The target is a cyclophilin-like domain-containing protein: MHIKFTIDGATVEAVLEDNPTARDFASMLPMTAKFEDFHSTEKISYLSRKLSTEGATADYEANVWDITYYVPWGNLAIFYREYRPSRDLIKLGRITTGREALLRSSSFTATIESVEK

The starting antibody Fv, numbered sequentially along each chain: VH: DVQLQESGPSLVKPSQTLSLTCSVTGDSISGSPWSWIRKFPGNRLEYMGYVLSEENIFYNPSLKSRISITRDTSKNQYYLDLNSVTTEDTATYYCANHMFYYWGQGTLVTVSA VL: DIVLTQSPATLSVTPGNSVSLSCRASQSVYFYLHWYQQKSHESPRLLIKYATTLESGIPSRFSGSGSGTDFTLSINSVETEDFGMYFCQQFYSLPATFGGGTKLEIK

A model of the two together, with the target as the first chain:
Amino acid sequence: MHIKFTIDGATVEAVLEDNPTARDFASMLPMTAKFEDFHSTEKISYLSRKLSTEGATADYEANVWDITYYVPWGNLAIFYREYRPSRDLIKLGRITTGREALLRSSSFTATIESVEK
Amino acid sequence: DVQLQESGPSLVKPSQTLSLTCSVTGDSISGSPWSWIRKFPGNRLEYMGYVLSEENIFYNPSLKSRISITRDTSKNQYYLDLNSVTTEDTATYYCANHMFYYWGQGTLVTVSA
Amino acid sequence: DIVLTQSPATLSVTPGNSVSLSCRASQSVYFYLHWYQQKSHESPRLLIKYATTLESGIPSRFSGSGSGTDFTLSINSVETEDFGMYFCQQFYSLPATFGGGTKLEIK
Repeated sequence: MHIKFTIDGATVEAVLEDNPTARDFASMLPMTAKFEDFHSTEKISYLSRKLSTEGATADYEANVWDITYYVPWGNLAIFYREYRPSRDLIKLGRITTGREALLRSSSFTATIESVEK
Repeated sequence: DVQLQESGPSLVKPSQTLSLTCSVTGDSISGSPWSWIRKFPGNRLEYMGYVLSEENIFYNPSLKSRISITRDTSKNQYYLDLNSVTTEDTATYYCANHMFYYWGQGTLVTVSA
Repeated sequence: DIVLTQSPATLSVTPGNSVSLSCRASQSVYFYLHWYQQKSHESPRLLIKYATTLESGIPSRFSGSGSGTDFTLSINSVETEDFGMYFCQQFYSLPATFGGGTKLEIK
């Protein structure tokens, strides 16, 4: 499933995983989300509700430009630098294009929506 | 600069509801969790919970049946209600942002007959 | 709940000497640990975030080390303004929890 972020007119494209948690995230789209910098390694955003983690293995070691879900606090985490492994991450997807828009500001608002056709 | 300020009564009688307000300036409370913490006599700190939205709230299980945390985004305020208080609820109450970078000054609430 | 055990409970030091304060977690909290200073009648002051990162505006004589379950706050050449309570806090899981504190006092 393809999704896009719109940040101050710039488009960021991503592909979601085919797992139950990623599908639950997709069911919330379209959305507007505030992102802020976390520890100079990732951008985080809290969702208006927590995602289902039923059947998920929350032991994923994130790669740069992965979109993940941090289970303990229920936030998205998009990594832009290498980060030490956390056992409580679920991979939701990966940023494919437009990555520079995520780095322009420490904090930003994005519109996130599915890409049709 | 983000600032948080607690307000409310300093004395509450047993069995009543303790109600506090946190006023936030320098940032919007929308889009992230906002927390309440209390410090008992003897320096023990307890995380009470957070509110992000009506669908995303956390209450410490030790308080779950007595606690309510709500918000009013138009006033940029969030609130603590702790019902059925006893003298064991005497503490200094703090509000804090989700990353715990910013804390209010704290307000001492004494529960006494 | 994740239990944080701080030691020692009280640490007496002559100004100019260096000290180390210990915080041990009952299970791994990775780097999700903050250190605070709290003086009487004040709110907690964030010193070290994420176990090792010095908060802006905090003197460089403060440093943090450790990860997982064992954490240390170090104060190099203690000054008179440093006396007070020190707390560690984990925010890896909910509920966030705090250590019992170390009181740093003059000699």

Every structure and outcome here comes from computational prediction, not from an assay.

In silico, light F91V with light Y92S should lower affinity. The backbone hydrogen bonds to target Trp73 and Tyr70 survive, but serine gives up the tyrosine's packing against target Tyr70 and its hydrogen bond to Asp88. Both side chains shrink, so either could be responsible.

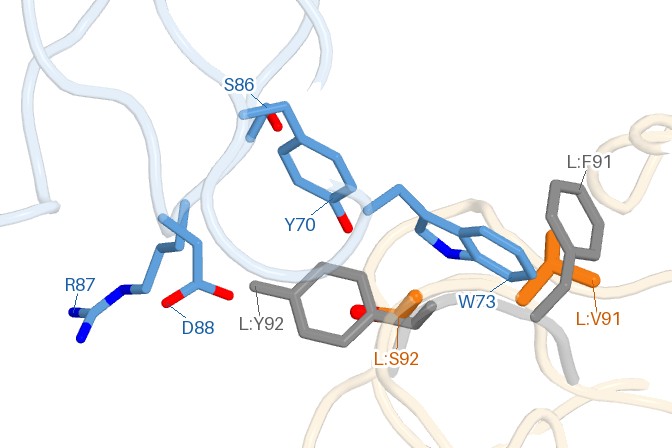
Light F91V and Y92S near target Tyr70, Trp73 and Asp88, with old side chains gray, new ones orange and target residues blue. In every panel, a dashed line is a polar contact in that particular model; the discussion ignores those that don't recur across predictions.

If heavy G31K and P33F are applied instead, predicted binding drops sharply. In the parent sequence, heavy Pro33 rests against target Tyr46, which Gly31 only grazes. Larger residues may crowd that spot, but this mutant cannot be placed reliably enough to tell.

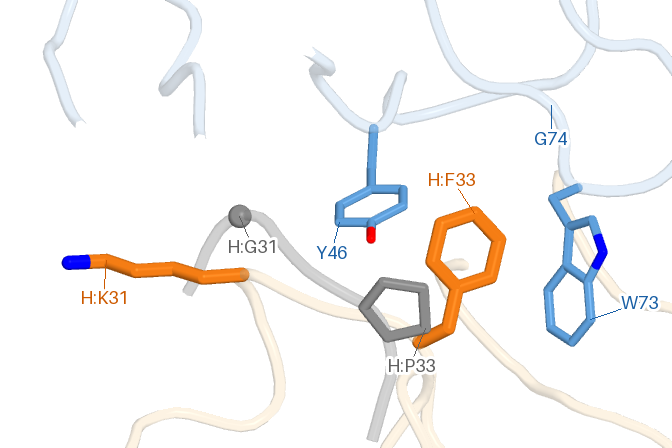
Heavy G31K and P33F with target Tyr46 and Trp73.

For the binder carrying light Y92K, modelled association is favored over the parent sequence. Lysine keeps the backbone bond to target Tyr70 and trades ring packing for a salt bridge with Asp88, which also gains a hydrogen bond from light Tyr30. Charge pairing apparently suits this CDR-L3 position, even though heavy His98 loses its bond to target Glu36. The substitution is carried forward.

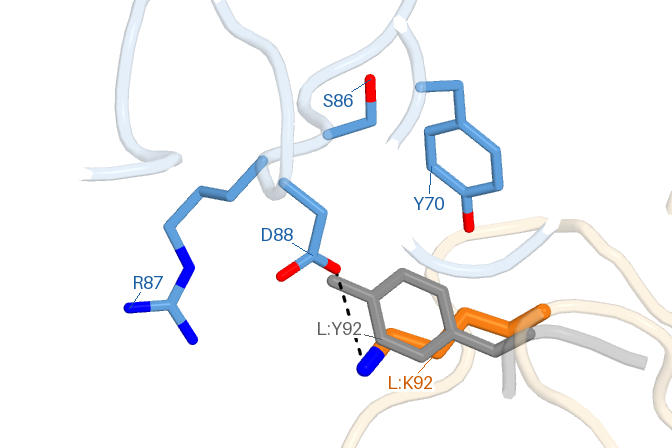
Light Y92K beside target Tyr70 and Asp88.

Grafting light F31N and Y32T onto the new parent sequence is predicted to loosen its grip greatly. These CDR-L1 rings together cover target Phe38, His39, Tyr70 and Arg84. Asparagine finds target Tyr83 instead, and threonine makes no stable contact, suggesting that a new hydrogen bond cannot replace the aromatic packing.

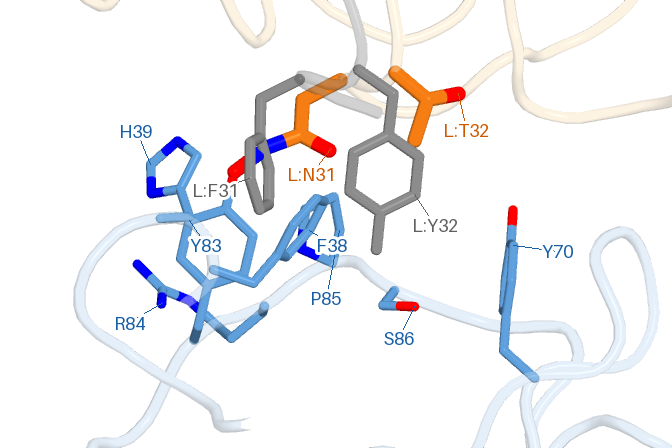
Light F31N and Y32T among target Phe38, Tyr70, Tyr83 and Arg84.

With heavy N56W and light Y30S, the mutant's computed grip is far looser than before. Heavy Asn56 normally bonds to the backbone of target Leu47, while light Tyr30 engages target Ser86, Arg87 and Asp88. No dependable binding geometry emerges, so added bulk and lost contacts both remain possible causes.

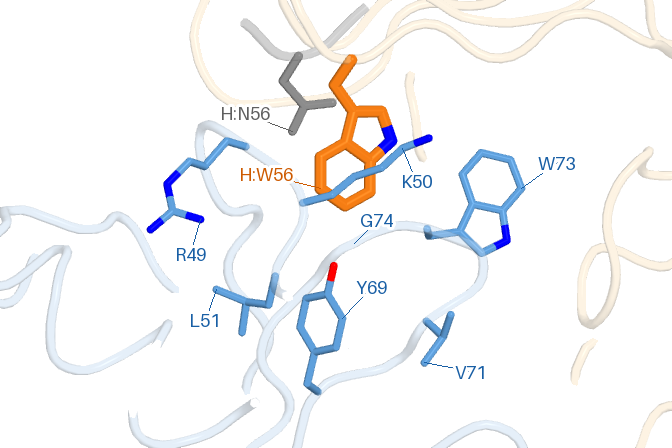
Heavy N56W near target Arg49, Lys50 and Trp73.

Predicted affinity after heavy S28L and light L94I stands about level with that of the parent sequence, so neither is kept. Heavy position 28 only skims target Lys34 either way, and isoleucine, another branched hydrophobic residue, preserves leucine's contact with target Trp73.

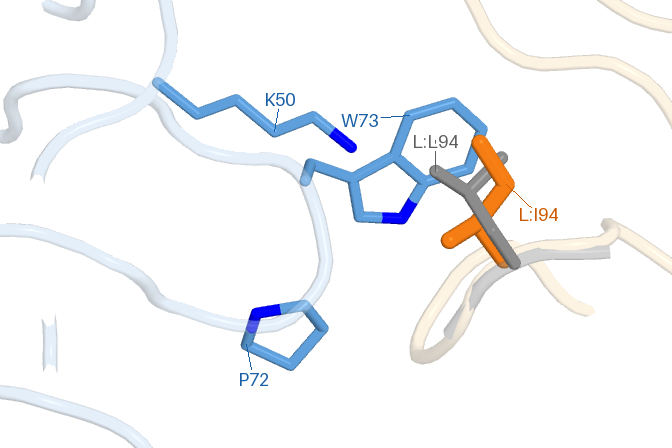
Light L94I next to target Pro72 and Trp73.

In silico, heavy L52D with light Y50W should lower affinity substantially. The first puts a charge where leucine meets target Tyr46, and the second enlarges a ring lying against target Phe38 and His39. Charge burial or crowding could be costly, though the modelled complex is too uncertain to show either.

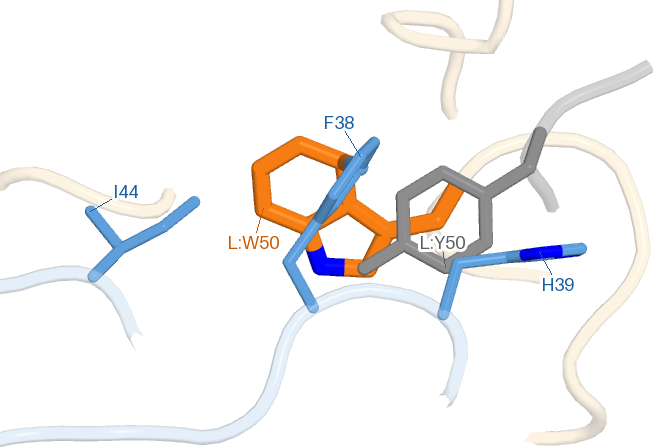
Light Y50W with target Phe38 and His39.

If heavy S30G and N56H are applied, binding is expected to fall steeply. Glycine gives up only a marginal contact with target Lys34. Histidine keeps the bond to target Leu47's backbone, adds one to Trp73 and touches Arg49, Lys50 and Gly74. Light Tyr30 does lose its bond to target Asp88, but the contacts do not readily explain so large a drop.

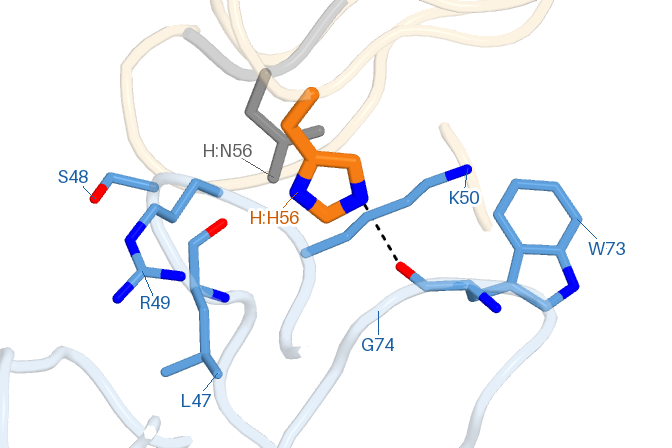
Heavy N56H among target Leu47, Arg49, Lys50 and Trp73.

For the binder carrying light Y50S and A96V, predicted association is favored over the parent sequence. Serine leaves target Phe38 but stays against His39 and gains a backbone hydrogen bond with Arg84. Valine reaches target Trp73, where alanine had no lasting contact, plausibly filling out the hydrophobic surroundings of that ring. Heavy His98 also regains its bond to target Glu36. Both substitutions are kept, and their contributions cannot be separated.

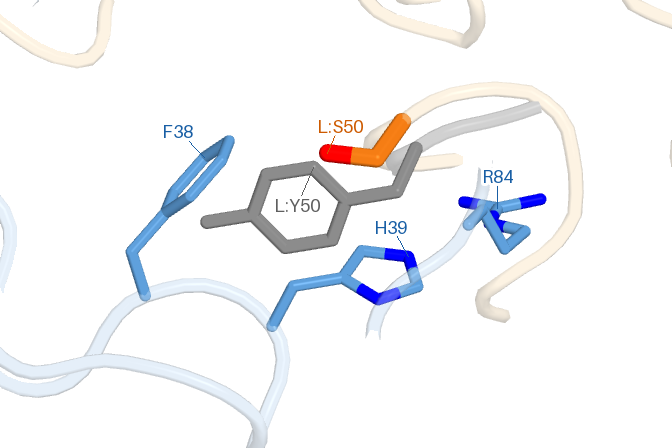
Light Y50S near target Phe38, His39 and Arg84.

Grafting light T53E onto this parent sequence leaves its modelled grip essentially unchanged. Glutamate gives a previously unengaged CDR-L2 position a hydrogen bond to target His39, perhaps worth little more than the bonds to water it replaces. The parent sequence stays as it is.

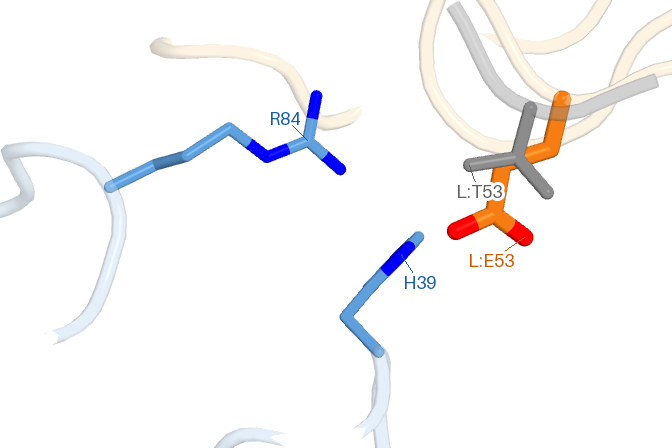
Light T53E with target His39 and Arg84.

With heavy F100N and light Y32W, the predicted grip is looser than before. Asparagine loses the CDR-H3 phenylalanine's contact with target Trp73. Tryptophan still meets target Phe38 but lacks the tyrosine's packing against Tyr70 and hydrogen bond to Ser86. Either loss could account for the decline.

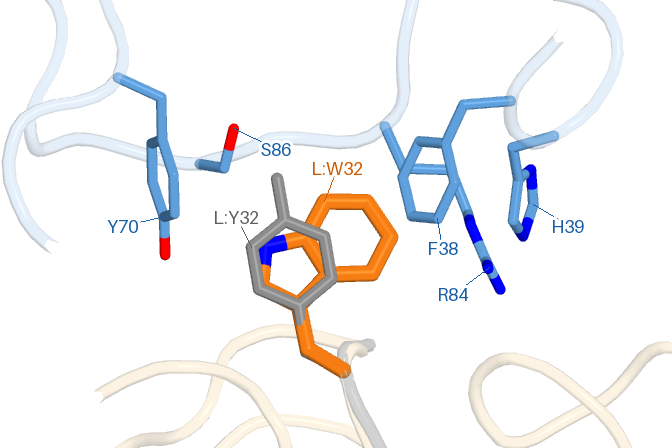
Light Y32W beside target Phe38, Tyr70 and Ser86.

Computed affinity after heavy S32Y and light T53E stands above that of the parent sequence, and both are carried forward. Whereas serine hardly reaches target Tyr46, tyrosine lies against Lys34. That target lysine gains a backbone hydrogen bond from heavy Ser30 and loses its salt bridge with heavy Asp27. The glutamate only brushes target His39 and was neutral alone, so the tyrosine probably drives the gain.

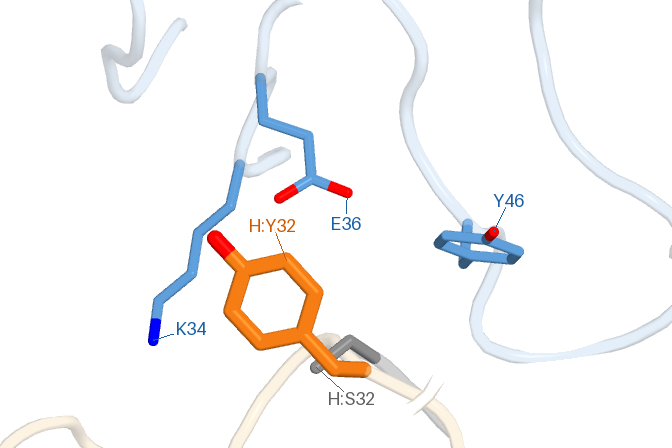
Heavy S32Y near target Lys34, Glu36 and Tyr46.

In silico, heavy Y32S with light Y30F should lower affinity. The reversion removes the packing against target Lys34 and may suffice to explain the result. Phenylalanine stays against target Ser86 and Arg87 but, lacking a hydroxyl, drops the hydrogen bonds to Asp88 and the Arg87 backbone.

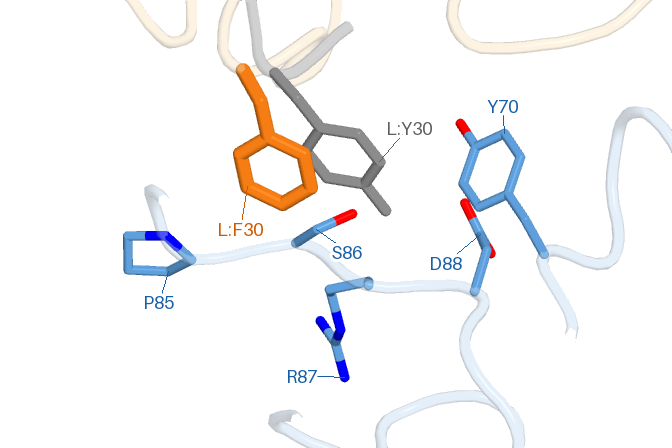
Light Y30F alongside target Ser86, Arg87 and Asp88.

If light Y30G and S50Y are applied, binding is predicted to go down. Glycine abandons everything the tyrosine did along target Ser86 to Asp88. The restored light Tyr50 recovers target Phe38 but forfeits serine's hydrogen bond to His39. Both changes may contribute.

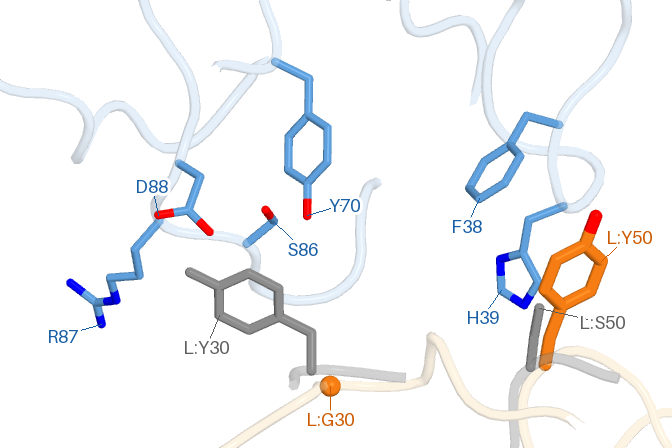
Light Y30G and S50Y with target Phe38, His39, Arg87 and Asp88.

For the binder carrying heavy G31L and L52S, modelled association is strongly disfavored relative to the parent sequence. Leucine at heavy 31 still scarcely touches target Tyr46, while serine at 52 loses the packing against that ring. Along with the mutant containing heavy L52D, this suggests that position 52 prefers a hydrophobic residue, although neither substitution is tested alone.

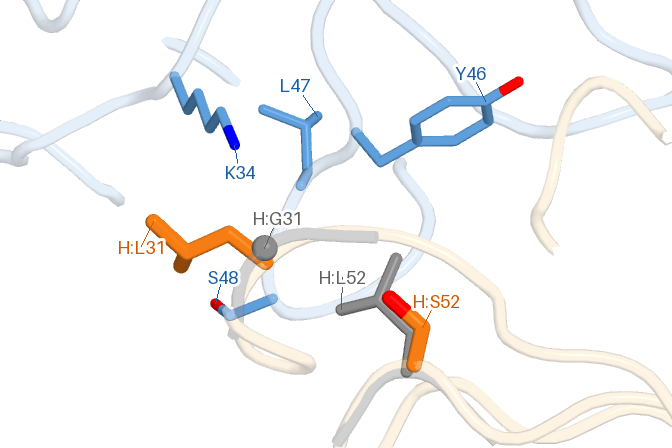
Heavy G31L and L52S near target Lys34, Tyr46 and Ser48.

The best design carries heavy S32Y with light Y50S, T53E, Y92K and A96V, and is predicted to bind far better than the start, with a confidently modelled interface: VH: DVQLQESGPSLVKPSQTLSLTCSVTGDSISGYPWSWIRKFPGNRLEYMGYVLSEENIFYNPSLKSRISITRDTSKNQYYLDLNSVTTEDTATYYCANHMFYYWGQGTLVTVSA VL: DIVLTQSPATLSVTPGNSVSLSCRASQSVYFYLHWYQQKSHESPRLLIKSATELESGIPSRFSGSGSGTDFTLSINSVETEDFGMYFCQQFKSLPVTFGGGTKLEIK

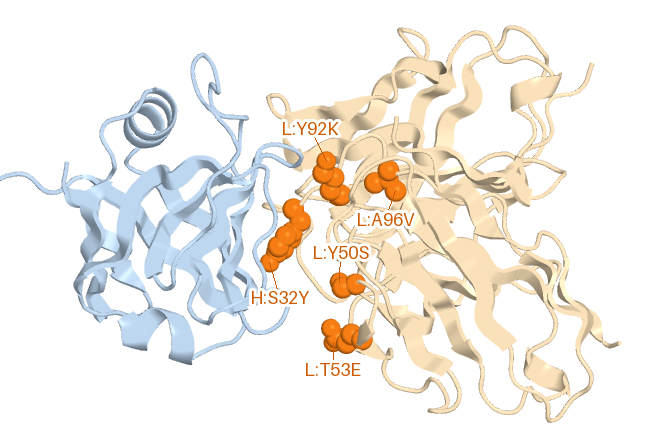
The final complex, with the target pale blue, the binder pale orange and the substituted side chains as orange spheres.

Against this target, the predictions favor covering its aromatic residues with hydrophobic and aromatic side chains. Target Trp73 takes heavy Tyr50 and Phe100 plus light Leu94 and Val96. Target Tyr46 takes heavy Pro33, Leu52 and His98, while target Phe38 takes heavy Met99 and light Tyr32 and Phe91. Around that core, they favor a positive charge at light 92 and a tyrosine at light 30 for target Asp88, a tyrosine at heavy 32 against target Lys34, and possibly a small polar residue at light 50 beside target His39.

They disfavor mutants that strip the rings from light 30 to 32, make heavy 52 or 100 polar, or add bulk at heavy 31, 33 or 56, though all these warnings rest on paired substitutions. Extra contacts alone do not guarantee better predicted binding.